Designing an antibody Fv against a phage winged helix-turn-helix protein

The target is an ArnR1-like winged helix-turn-helix domain-containing protein from Bacteriophage sp., and the sequence used here may be just one domain of it. Its binding site combines the N-terminal segment, the face of a helix bearing both charged and hydrophobic side chains, and the neighbouring strands with their connecting loop.

Target sequence: MNTIDRKFQIKLLKEMLKVYPHEYVNYPTSSTPISRELLSNLEDLVSRGFIEIRTHEGDEGRIDAIMTNITEEGRKFLATLSD

The binder is an antibody Fv, made of heavy and light variable domains, and it starts as: VH: QVQLQESGPGLVKPSETLSLTCTVSGGSISSGPAIWGWIRQPPGKGLEWIGSIVHTGRTFYNPSLKSRVTISVDTSKNQFSLKMNSMTAADTAVYYCARGGRRDEDDGEETYYPALDYWGQGTLVTVSS VL: QSALTQPPSVSGAPGQRVAISCTGSSAYIGADNYVHWYQQLPRTAPKLLIYGNSNRPSGVPDRFSGSQSGTSASLVITGLQPEDEADYFCQSSKILRFPKVFGTGTKVTVL

Computed backbone of the complex, before any changes:
């Protein structure tokens, strides 16, 4: 299902921060395919204004890479969590 | 309950700019994670998504309209707005504002679906020669 | 041409079953997007009827059901009522992307 997992989202934002200001790139592998749960949590982060996102689409328009960048709002959000 | 209401002129001259405002009541644009959208429907025809905006000001546009569309948000007035340049007769339509991002909670788990769950009543905009 | 195709019209007598198809490419209907359905009564705004392929919002009767298989989605109305006479639109989007895409629309007529 399209469950929103806040702990997972915080982990994603921290990974994006590690490469800021460069885009964080997700590629599917046999062990880490792009899932509906990943996509739903990323879309929730877009709706909160915490990330920018673009996708690369392969043949027939299927997503084969996701590029994200944490926004100023996303960085402010992470800062509120560190005490 | 969240309610949306479109406002603006019902008549626009060819080549001029349409300006519409959507006023949100029963909820706050800035407090809820949602994507606020504009959709249009020519008389007797189907629905076309124009674009959307997040409360922080980030926009998303239909590529076929992007060159002449600007969407903005004013969270202090709880409003978001549409400007569309270079209007022609083909732009005559009912214009709707809507809220996107359906969220449900079931036994402590939140889910998200990108559906348009609240719509304004719509406003007819006629482009007259 | 729209990326999502629906039959222009369907009809049925009260109490009967009608089905509305929504067909697109794998870019619009498939594993990485959802189909939503909207009901538009005459001279009114659209209303969300089905979301996430098969979920009903509170207040939508269970005679409305949705499903998705392959590159097609379906809205089924059982026990057709006179008040179901309306236009019905499917809509999909890539979960992470805008544009949002609406189907061509289907007019349901109750005989």
């Amino acid at each position: 299902m399209n469950t929103i997992d806040r702990k997972f989202q915080i982990k994603l934002l921290k990974e994006m921060l590690k490469v800021y200001p460069h885009e964080y790139v997700n590629y599917p592998t046999s062990s880490t395919p792009i899932s509906r749960e990943l996509l739903s949590n990323l879309e929730d982060l877009v709706s909160r204004g915490f990330i920018e996102i673009r996708t690369h689409e392969g043949d027939e328009g299927r997503i084969d890479a996701i590029m994200t960048n944490i926004t100023e709002e996303g960085r402010k959000f992470l800062a509120t969590l560190s005490d | 309950q969240v309610q949306l209401q479109e406002s603006g002129p019902g008549l626009v001259k060819p080549s001029e700019t349409l300006s519409l405002t959507c006023t949100v009541s029963g909820g706050s644009i800035s407090s809820g994670p949602a994507i606020w959208g504009w959709i249009r429907q020519p008389p007797g025809k189907g629905l076309e998504w124009i674009g959307s905006i997040v409360h922080t000001g980030r926009t998303f546009y239909n590529p076929s309209l992007k060159s002449r569309v600007t969407i903005s948000v004013d969270t202090s007035k709880n409003q978001f707005s549409l400007k569309m340049n270079s209007m022609t007769a083909a732009d005559t339509a009912v214009y709707y504002c809507a809220r996107g991002g359906r969220r449900d909670e079931d036994d402590g788990e939140e889910t998200y679906y990108p559906a348009l769950d609240y719509w304004g009543q719509g406003t007819l905009v006629t482009v007259s020669s | 041409q729209s990326a999502l195709t629906q039959p222009p019209s369907v009809s049925g007598a009260p109490g009967q079953r009608v089905a509305i198809s929504c067909t697109g490419s794998s870019a619009y209907i498939g594993a990485d997007n959802y189909v939503h359905w909207y009901q538009q009564l005459p001279r009114t705004a659209p209303k969300l009827l089905i979301y996430g392929n098969s979920n009903r919002p509170s207040g939508v009767p269970d005679r409305f059901s949705g499903s998705q298989s392959g590159t097609s989605a379906s809205l089924v109305i059982t026990g057709l009522q006179p008040e179901d006479e309306a236009d019905y639109f499917c809509q999909s989007s890539k979960i992470l992307r805008f544009p949002k895409v609406f189907g061509t629309g289907t007019k349901v007529t109750v005989l």

Residues are numbered sequentially along each chain, not by an antibody convention. Binder residues are marked heavy or light. Every structure and effect on binding here is a computed guess, presumably a reasonable one, and none is a measurement.

In the starting model, the third heavy-chain binding loop, CDR-H3, runs along target Asn2 to Ile4 and reaches the helix at target Glu43 and Asp44. CDR-L1 lies around target Arg36, while CDR-L3 covers a hydrophobic patch that includes target Leu39, Leu42 and Ile53. Each design is made from, and compared with, the current lead, meaning the best design so far. At first that is the starting Fv.

1. Once light p.Tyr34Val is introduced, the predicted interaction with the target weakens. In CDR-L1, the tyrosine hydrogen-bonds to target Asn2 and rests against both Asn2 and Arg36. With valine, the complex cannot be modelled reliably, so there are no new contacts to inspect. A short, branched side chain probably cannot cover the surface that an aromatic ring does. The tyrosine stays.

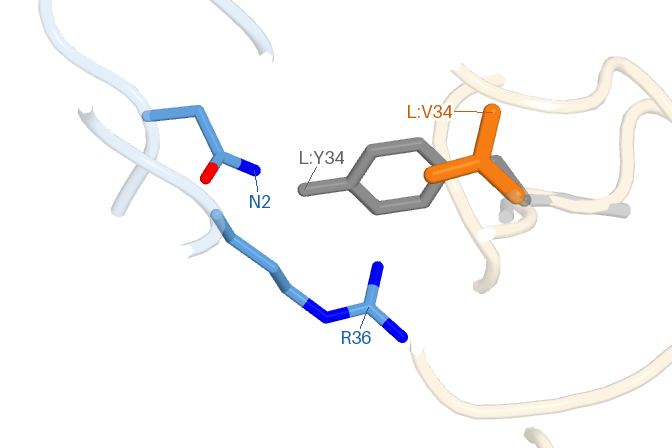
Light p.Tyr34Val beside target Asn2 and Arg36, with the old side chain in gray, the new one in orange and target residues in blue. Dashes in these pictures mark polar contacts in a single prediction; some don't hold up in repeat predictions, and the text doesn't count them.

2. Were the binder to take on heavy p.Ala34Glu/p.Tyr112Pro, the expected result would be a loss of binding. Heavy Ala34 only grazes target Ser47, whereas heavy Tyr112 pairs its backbone with that of target Asn2 and lies against target Ile4 and Glu43. No dependable arrangement emerges for the variant. Proline lacks a backbone amide hydrogen and could disrupt such pairing, but the glutamate may also contribute. Neither is kept.

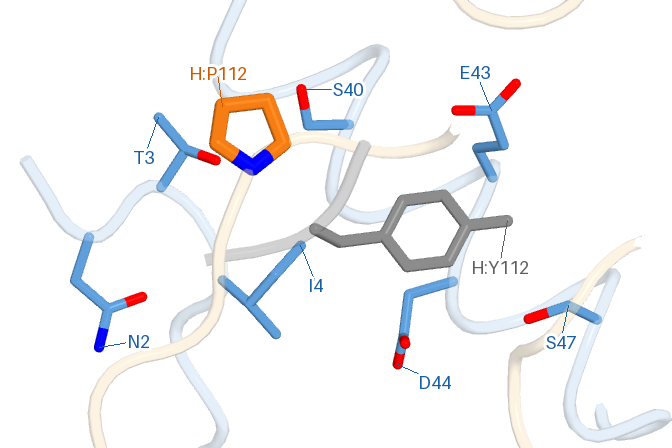
Heavy p.Tyr112Pro with target Asn2, Ile4, Glu43 and their neighbours.

3. The heavy p.Tyr112Lys/light p.Ile95Val variant is predicted to bind the target worse. In the current lead, both original residues touch target Glu43, and light Ile95 also meets target Leu39. Lysine might seem a natural partner for that glutamate, yet the variant has no trustworthy placement on the target. Losing the ring, shortening the isoleucine or both could be responsible, and the pair is dropped.

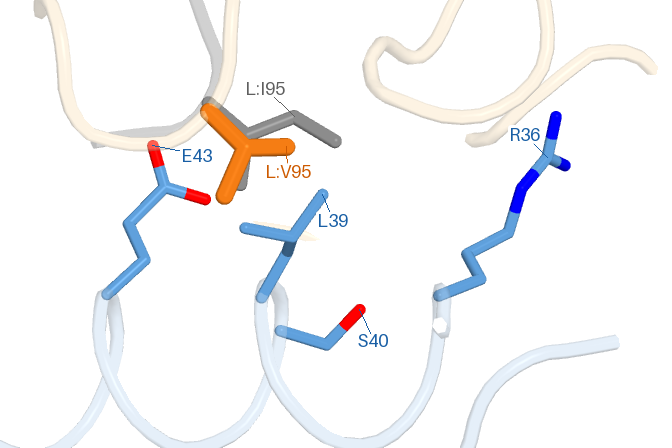
Light p.Ile95Val with target Arg36, Leu39, Ser40 and Glu43.

4. Per the prediction, light p.Ser26Thr appears to be neutral. Serine hydrogen-bonds to the backbone and side chain of target Glu60, while threonine, despite retaining a hydroxyl, makes no lasting contact. These bonds may be worth little, as is common where water can substitute for them. The current lead keeps its serine.

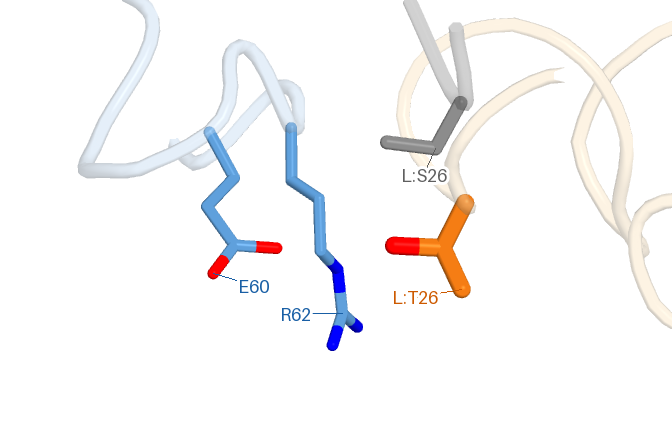
Light p.Ser26Thr near target Glu60 and Arg62.

5. Once heavy p.Tyr112Leu is introduced, the modelled interaction weakens. This time the tyrosine that lies along target Asn2, Ile4 and Glu43 is replaced alone, and again no reliable complex forms. Leucine is hydrophobic and can make the same backbone hydrogen bonds, so the result suggests that the tyrosine side chain itself matters, through its ring, reach or hydroxyl. Leucine is set aside.

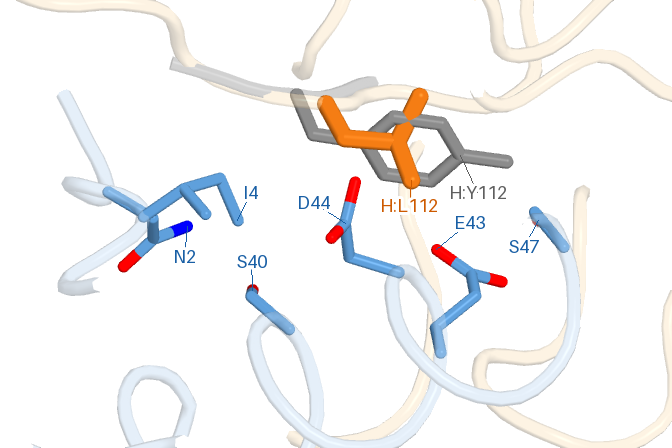
Heavy p.Tyr112Leu among target residues including Asn2, Ile4, Ser40 and Glu43.

6. Were the binder to take on heavy p.Arg103Thr, binding would be expected to fall. This CDR-H3 arginine forms a salt bridge with target Asp44 and a hydrogen bond with target Ser47, although it sits near the like charge of target Arg48. The threonine model is too uncertain to read. The favourable contacts of the long, positive side chain apparently outweigh that repulsion, and arginine remains.

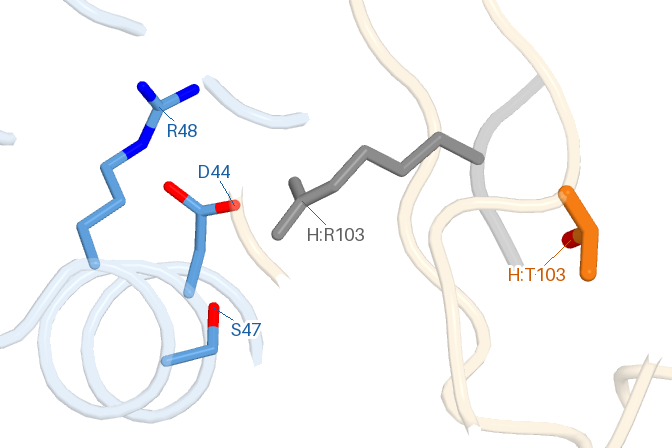
Heavy p.Arg103Thr with target Asp44, Ser47 and Arg48.

7. The light p.Lys94Glu variant is computed to bind the target about as well as the current lead. Lysine donates a hydrogen bond to the backbone of target Gly61, whereas glutamate only brushes target Ile63. Meanwhile, light Arg97 picks up a bond to the same glycine, which may explain why reversing the charge costs so little. The replacement is not carried forward.

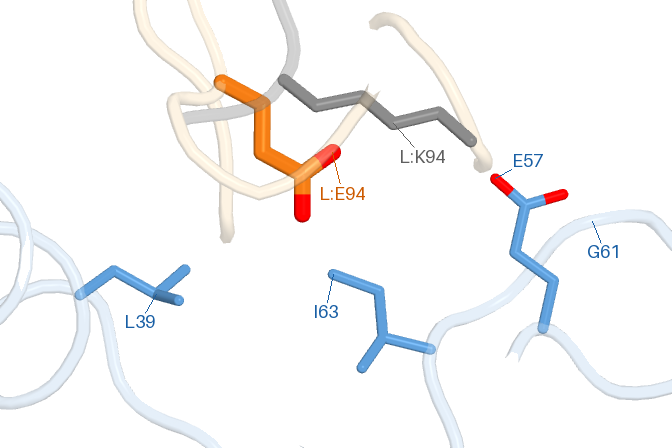
Light p.Lys94Glu with target Leu39, Glu57, Gly61 and Ile63.

8. Per the calculation, light p.Asp32Gln appears to boost binding. The CDR-L1 aspartate only skims the target, but glutamine settles against target Leu39, Arg62 and Ile63 and hydrogen-bonds to the Ile63 backbone. A longer, uncharged side chain plausibly suits this partly hydrophobic spot, and its amide can donate a hydrogen bond where a carboxylate cannot. Heavy Ile35 and Tyr112 also gain contact with target Glu43 and Ser40, respectively. This design becomes the current lead.

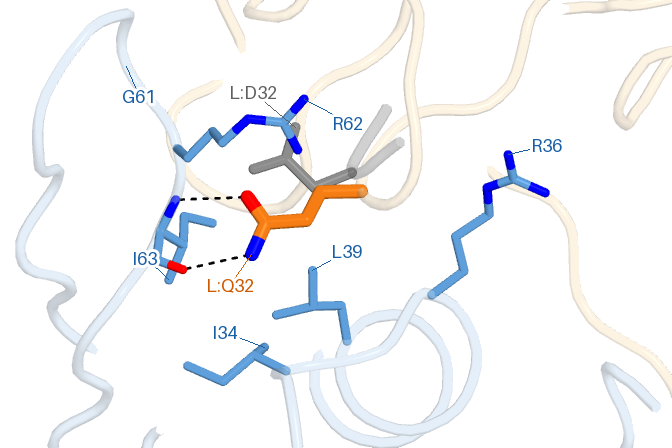
Light p.Asp32Gln among target residues including Leu39, Arg62 and Ile63.

9. Once light p.Gly30Arg is introduced, the predicted interaction weakens. The glycine backbone hydrogen-bonds to target Arg36, while arginine bonds instead to the backbone of target Gly61. Farther away, heavy Ile35 loses its contact with target Glu43, and heavy Tyr112 loses its hydrogen bond to that residue and its contact with target Ser40. Glycine may permit a loop shape that seats the whole Fv better, and it is retained.

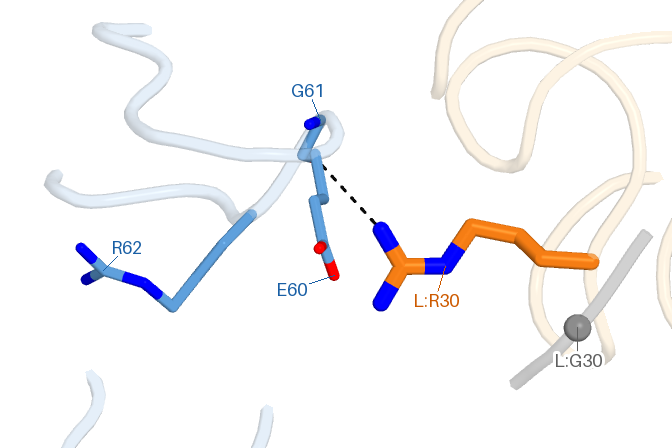
Light p.Gly30Arg near target Glu60, Gly61 and Arg62.

10. Were the binder to take on heavy p.Tyr113Pro/light p.Arg97Tyr, the computed result would be a loss of binding. Heavy Tyr113 leans on target Asn2, but proline hardly reaches target Thr3. Light Arg97 has a salt bridge to target Glu57, which tyrosine reduces to a glancing touch. Heavy Arg103 also lets go of target Asp44 and Ser47, although heavy Arg102 takes over the bridge to Asp44. Either replacement could account for the decline, and both are discarded.

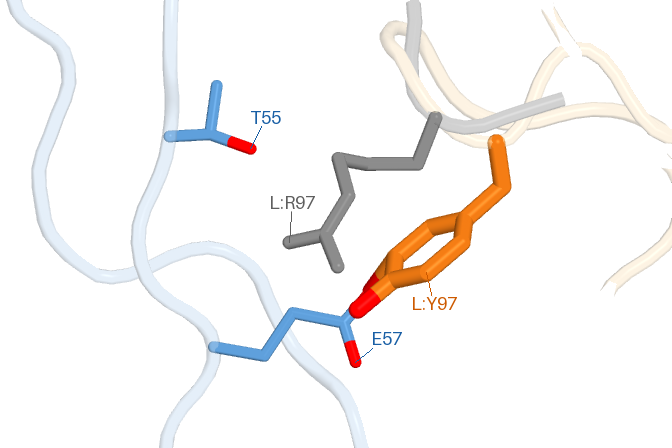
Light p.Arg97Tyr beside target Thr55 and Glu57.

11. The heavy p.Val54Ile/light p.Lys94Arg variant is predicted to bind the target better. In CDR-H2, valine rests on target Val46, while isoleucine only skirts target Val46, Ser47 and Gly49. Light Arg94 repeats what lysine does in the current lead, forming a salt bridge with target Glu57 and a hydrogen bond to the Gly61 backbone. Light Ser26 gains a bond to the backbone of target Glu60, but these contacts do not clearly explain the gain. Both replacements enter the current lead.

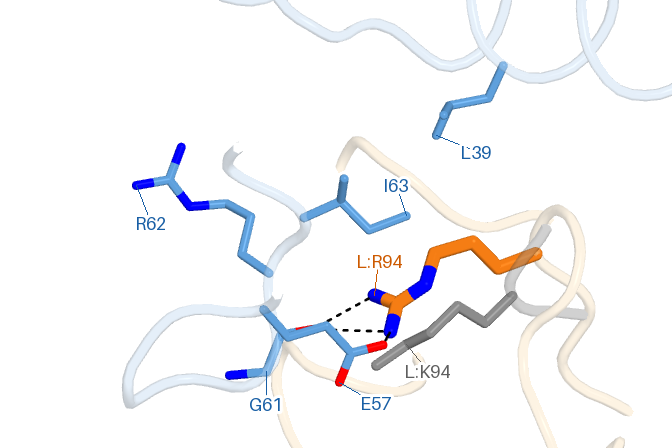
Light p.Lys94Arg with target Glu57, Gly61 and nearby residues.

12. Per the prediction, light p.Gln32Asp appears to compromise binding. Restoring aspartate gives up the close fit against target Leu39, Arg62 and Ile63, along with the bond to the Ile63 backbone, and leaves only faint contacts. Light Tyr34 gains a hydrogen bond to target Ser40, but the heavy chain loses contacts at target Asn2 and Glu43. This reversal supports the reading of design 8, and glutamine stays.

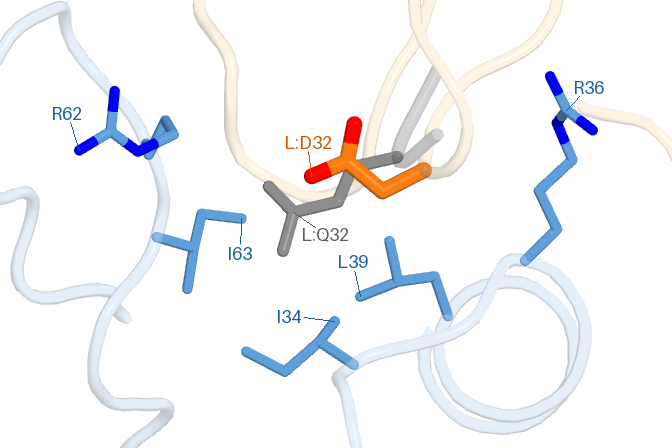
Light p.Gln32Asp with target Ile34, Arg36, Leu39, Arg62 and Ile63.

13. Once heavy p.Tyr112Ala/light p.Ala31Trp is introduced, the modelled interaction weakens. Heavy Ala112 keeps the backbone pairing with target Asn2, but loses the tyrosine's contacts with target Ile4, Ser40 and Glu43. Light Trp31 adds contact with target Pro33 and Arg62, while heavy Arg103 parts from target Asp44 and Ser47. The missing tyrosine is a plausible cause given design 5, though the tryptophan's effect cannot be separated from it. Neither replacement is adopted.

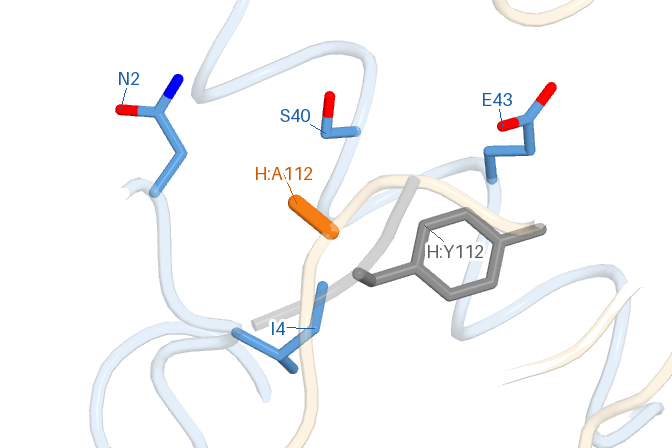
Heavy p.Tyr112Ala with target Asn2, Ile4, Ser40 and Glu43.

14. Were the binder to take on heavy p.Gly101Gln/light p.Tyr34Phe, the expected result would be an improvement in binding. Heavy position 101 has no persistent target contact before or after. Light Phe34 loses the hydrogen bond to target Asn2 but still lies against Asn2 and Arg36. Read alongside design 1, this suggests that the ring matters more than the hydroxyl. Heavy Ile54 gains contact with target Ser47, and light Ile95 with target Arg36, while light Ala31 loses its backbone bond to that arginine. Neither replacement can be credited alone, and both join the current lead.

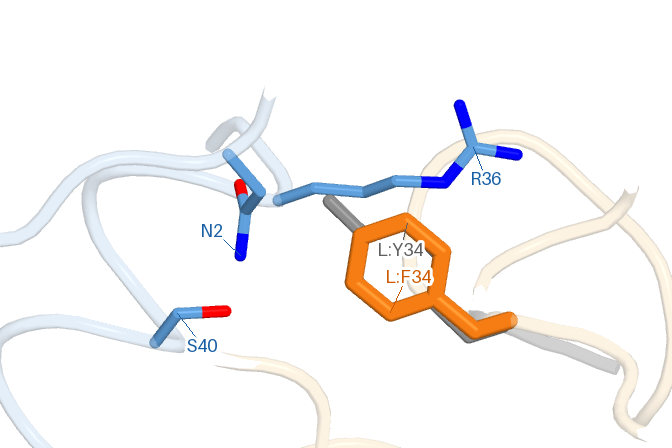
Light p.Tyr34Phe beside target Asn2, Arg36 and Ser40.

15. The light p.Pro99Ile variant is computed to bind the target better. Neither residue makes steady contact, so the effect is presumably indirect, perhaps because removing proline lets CDR-L3 adjust. In that loop, light Arg94 recovers its bond to the backbone of target Gly61, light Ile95 reaches target Ser40, and light Leu96 meets target Thr55. Heavy Pro33 loses contact with target Ser47, and heavy Arg58 loses its salt bridge to target Glu52. The isoleucine is carried forward.

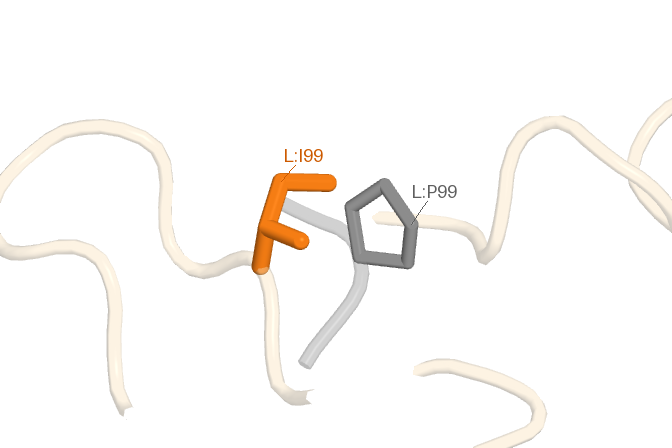
Light p.Pro99Ile, with no target residue near enough to be drawn.

16. Per the calculation, heavy p.Arg103Asn appears to compromise binding severely. Asparagine makes no stable contact, so the salt bridge to target Asp44 and the hydrogen bond to target Ser47 both disappear. Heavy Tyr112 gains contact with Asp44, and light Ile95 leaves target Ser40. As with threonine, a shorter, neutral side chain seems unable to do the arginine's job, even though it removes the repulsion from target Arg48. The current lead stands.

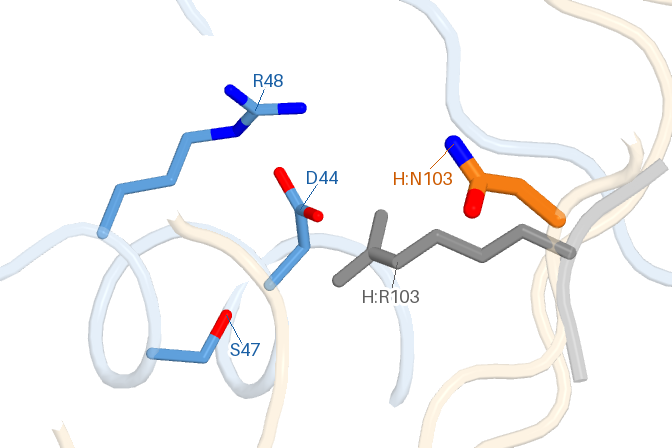
Heavy p.Arg103Asn with target Asp44, Ser47 and Arg48.

17. Once heavy p.Phe60Trp is introduced, the predicted interaction persists essentially unaltered. Phenylalanine in CDR-H2 just grazes target Val46, and the larger tryptophan makes fuller contact with it. The added contact brings no clear benefit, a reminder that a closer fit at one spot need not improve the whole. Phenylalanine is kept.

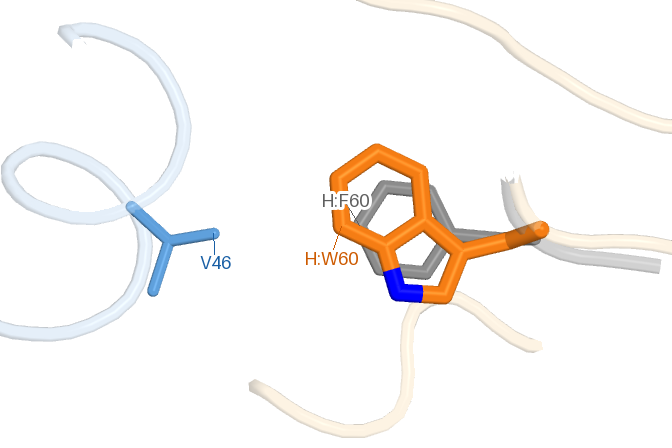
Heavy p.Phe60Trp beside target Val46.

The best design overall is design 15, which carries heavy p.Val54Ile/p.Gly101Gln and light p.Asp32Gln/p.Tyr34Phe/p.Lys94Arg/p.Pro99Ile. It is predicted to bind far better than the starting Fv, and its interface is modelled with confidence.

Final sequence: VH: QVQLQESGPGLVKPSETLSLTCTVSGGSISSGPAIWGWIRQPPGKGLEWIGSIIHTGRTFYNPSLKSRVTISVDTSKNQFSLKMNSMTAADTAVYYCARGQRRDEDDGEETYYPALDYWGQGTLVTVSS VL: QSALTQPPSVSGAPGQRVAISCTGSSAYIGAQNFVHWYQQLPRTAPKLLIYGNSNRPSGVPDRFSGSQSGTSASLVITGLQPEDEADYFCQSSRILRFIKVFGTGTKVTVL

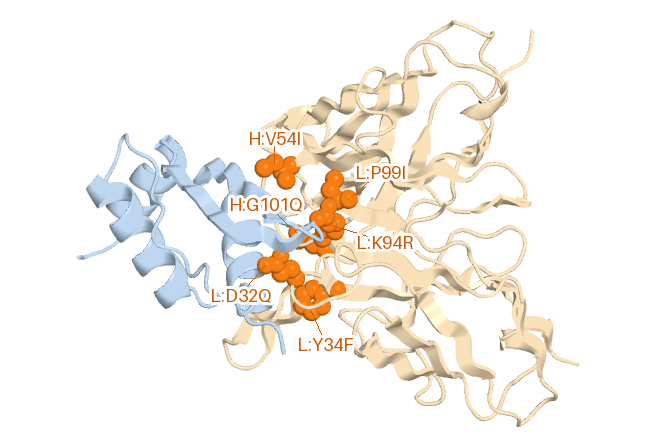
The whole final complex, with the target in pale blue, the binder in pale orange and side chains that differ from the start as orange spheres.

The predictions favour a binder that holds the target's N-terminal segment and helix together through CDR-H3. Heavy Glu110 and Tyr112 pair their backbones with target Ile4 and Asn2. Heavy position 112 does best as tyrosine, which also reaches target Ser40 and Glu43, and heavy position 103 as arginine, which engages target Asp44 and Ser47.

On the light chain, they favour glutamine at 32 against target Leu39, Arg62 and Ile63, an aromatic ring at 34, glycine at 30, and isoleucine over proline at 99. Light Ile95 and Leu96 cover the hydrophobic patch, while light Arg94 and Arg97 pair with target Glu57, although no design shows that any of these is needed on its own.

The changes to avoid are shorter, neutral residues at heavy 103, loss of the ring at heavy 112 or light 34, aspartate at light 32 and arginine at light 30. Prolines at heavy 112 and 113 are also suspect, though each is tested only alongside another replacement. Light 26, light 94 and heavy 60 appear more forgiving, as the single replacements tried there leave predicted binding about the same.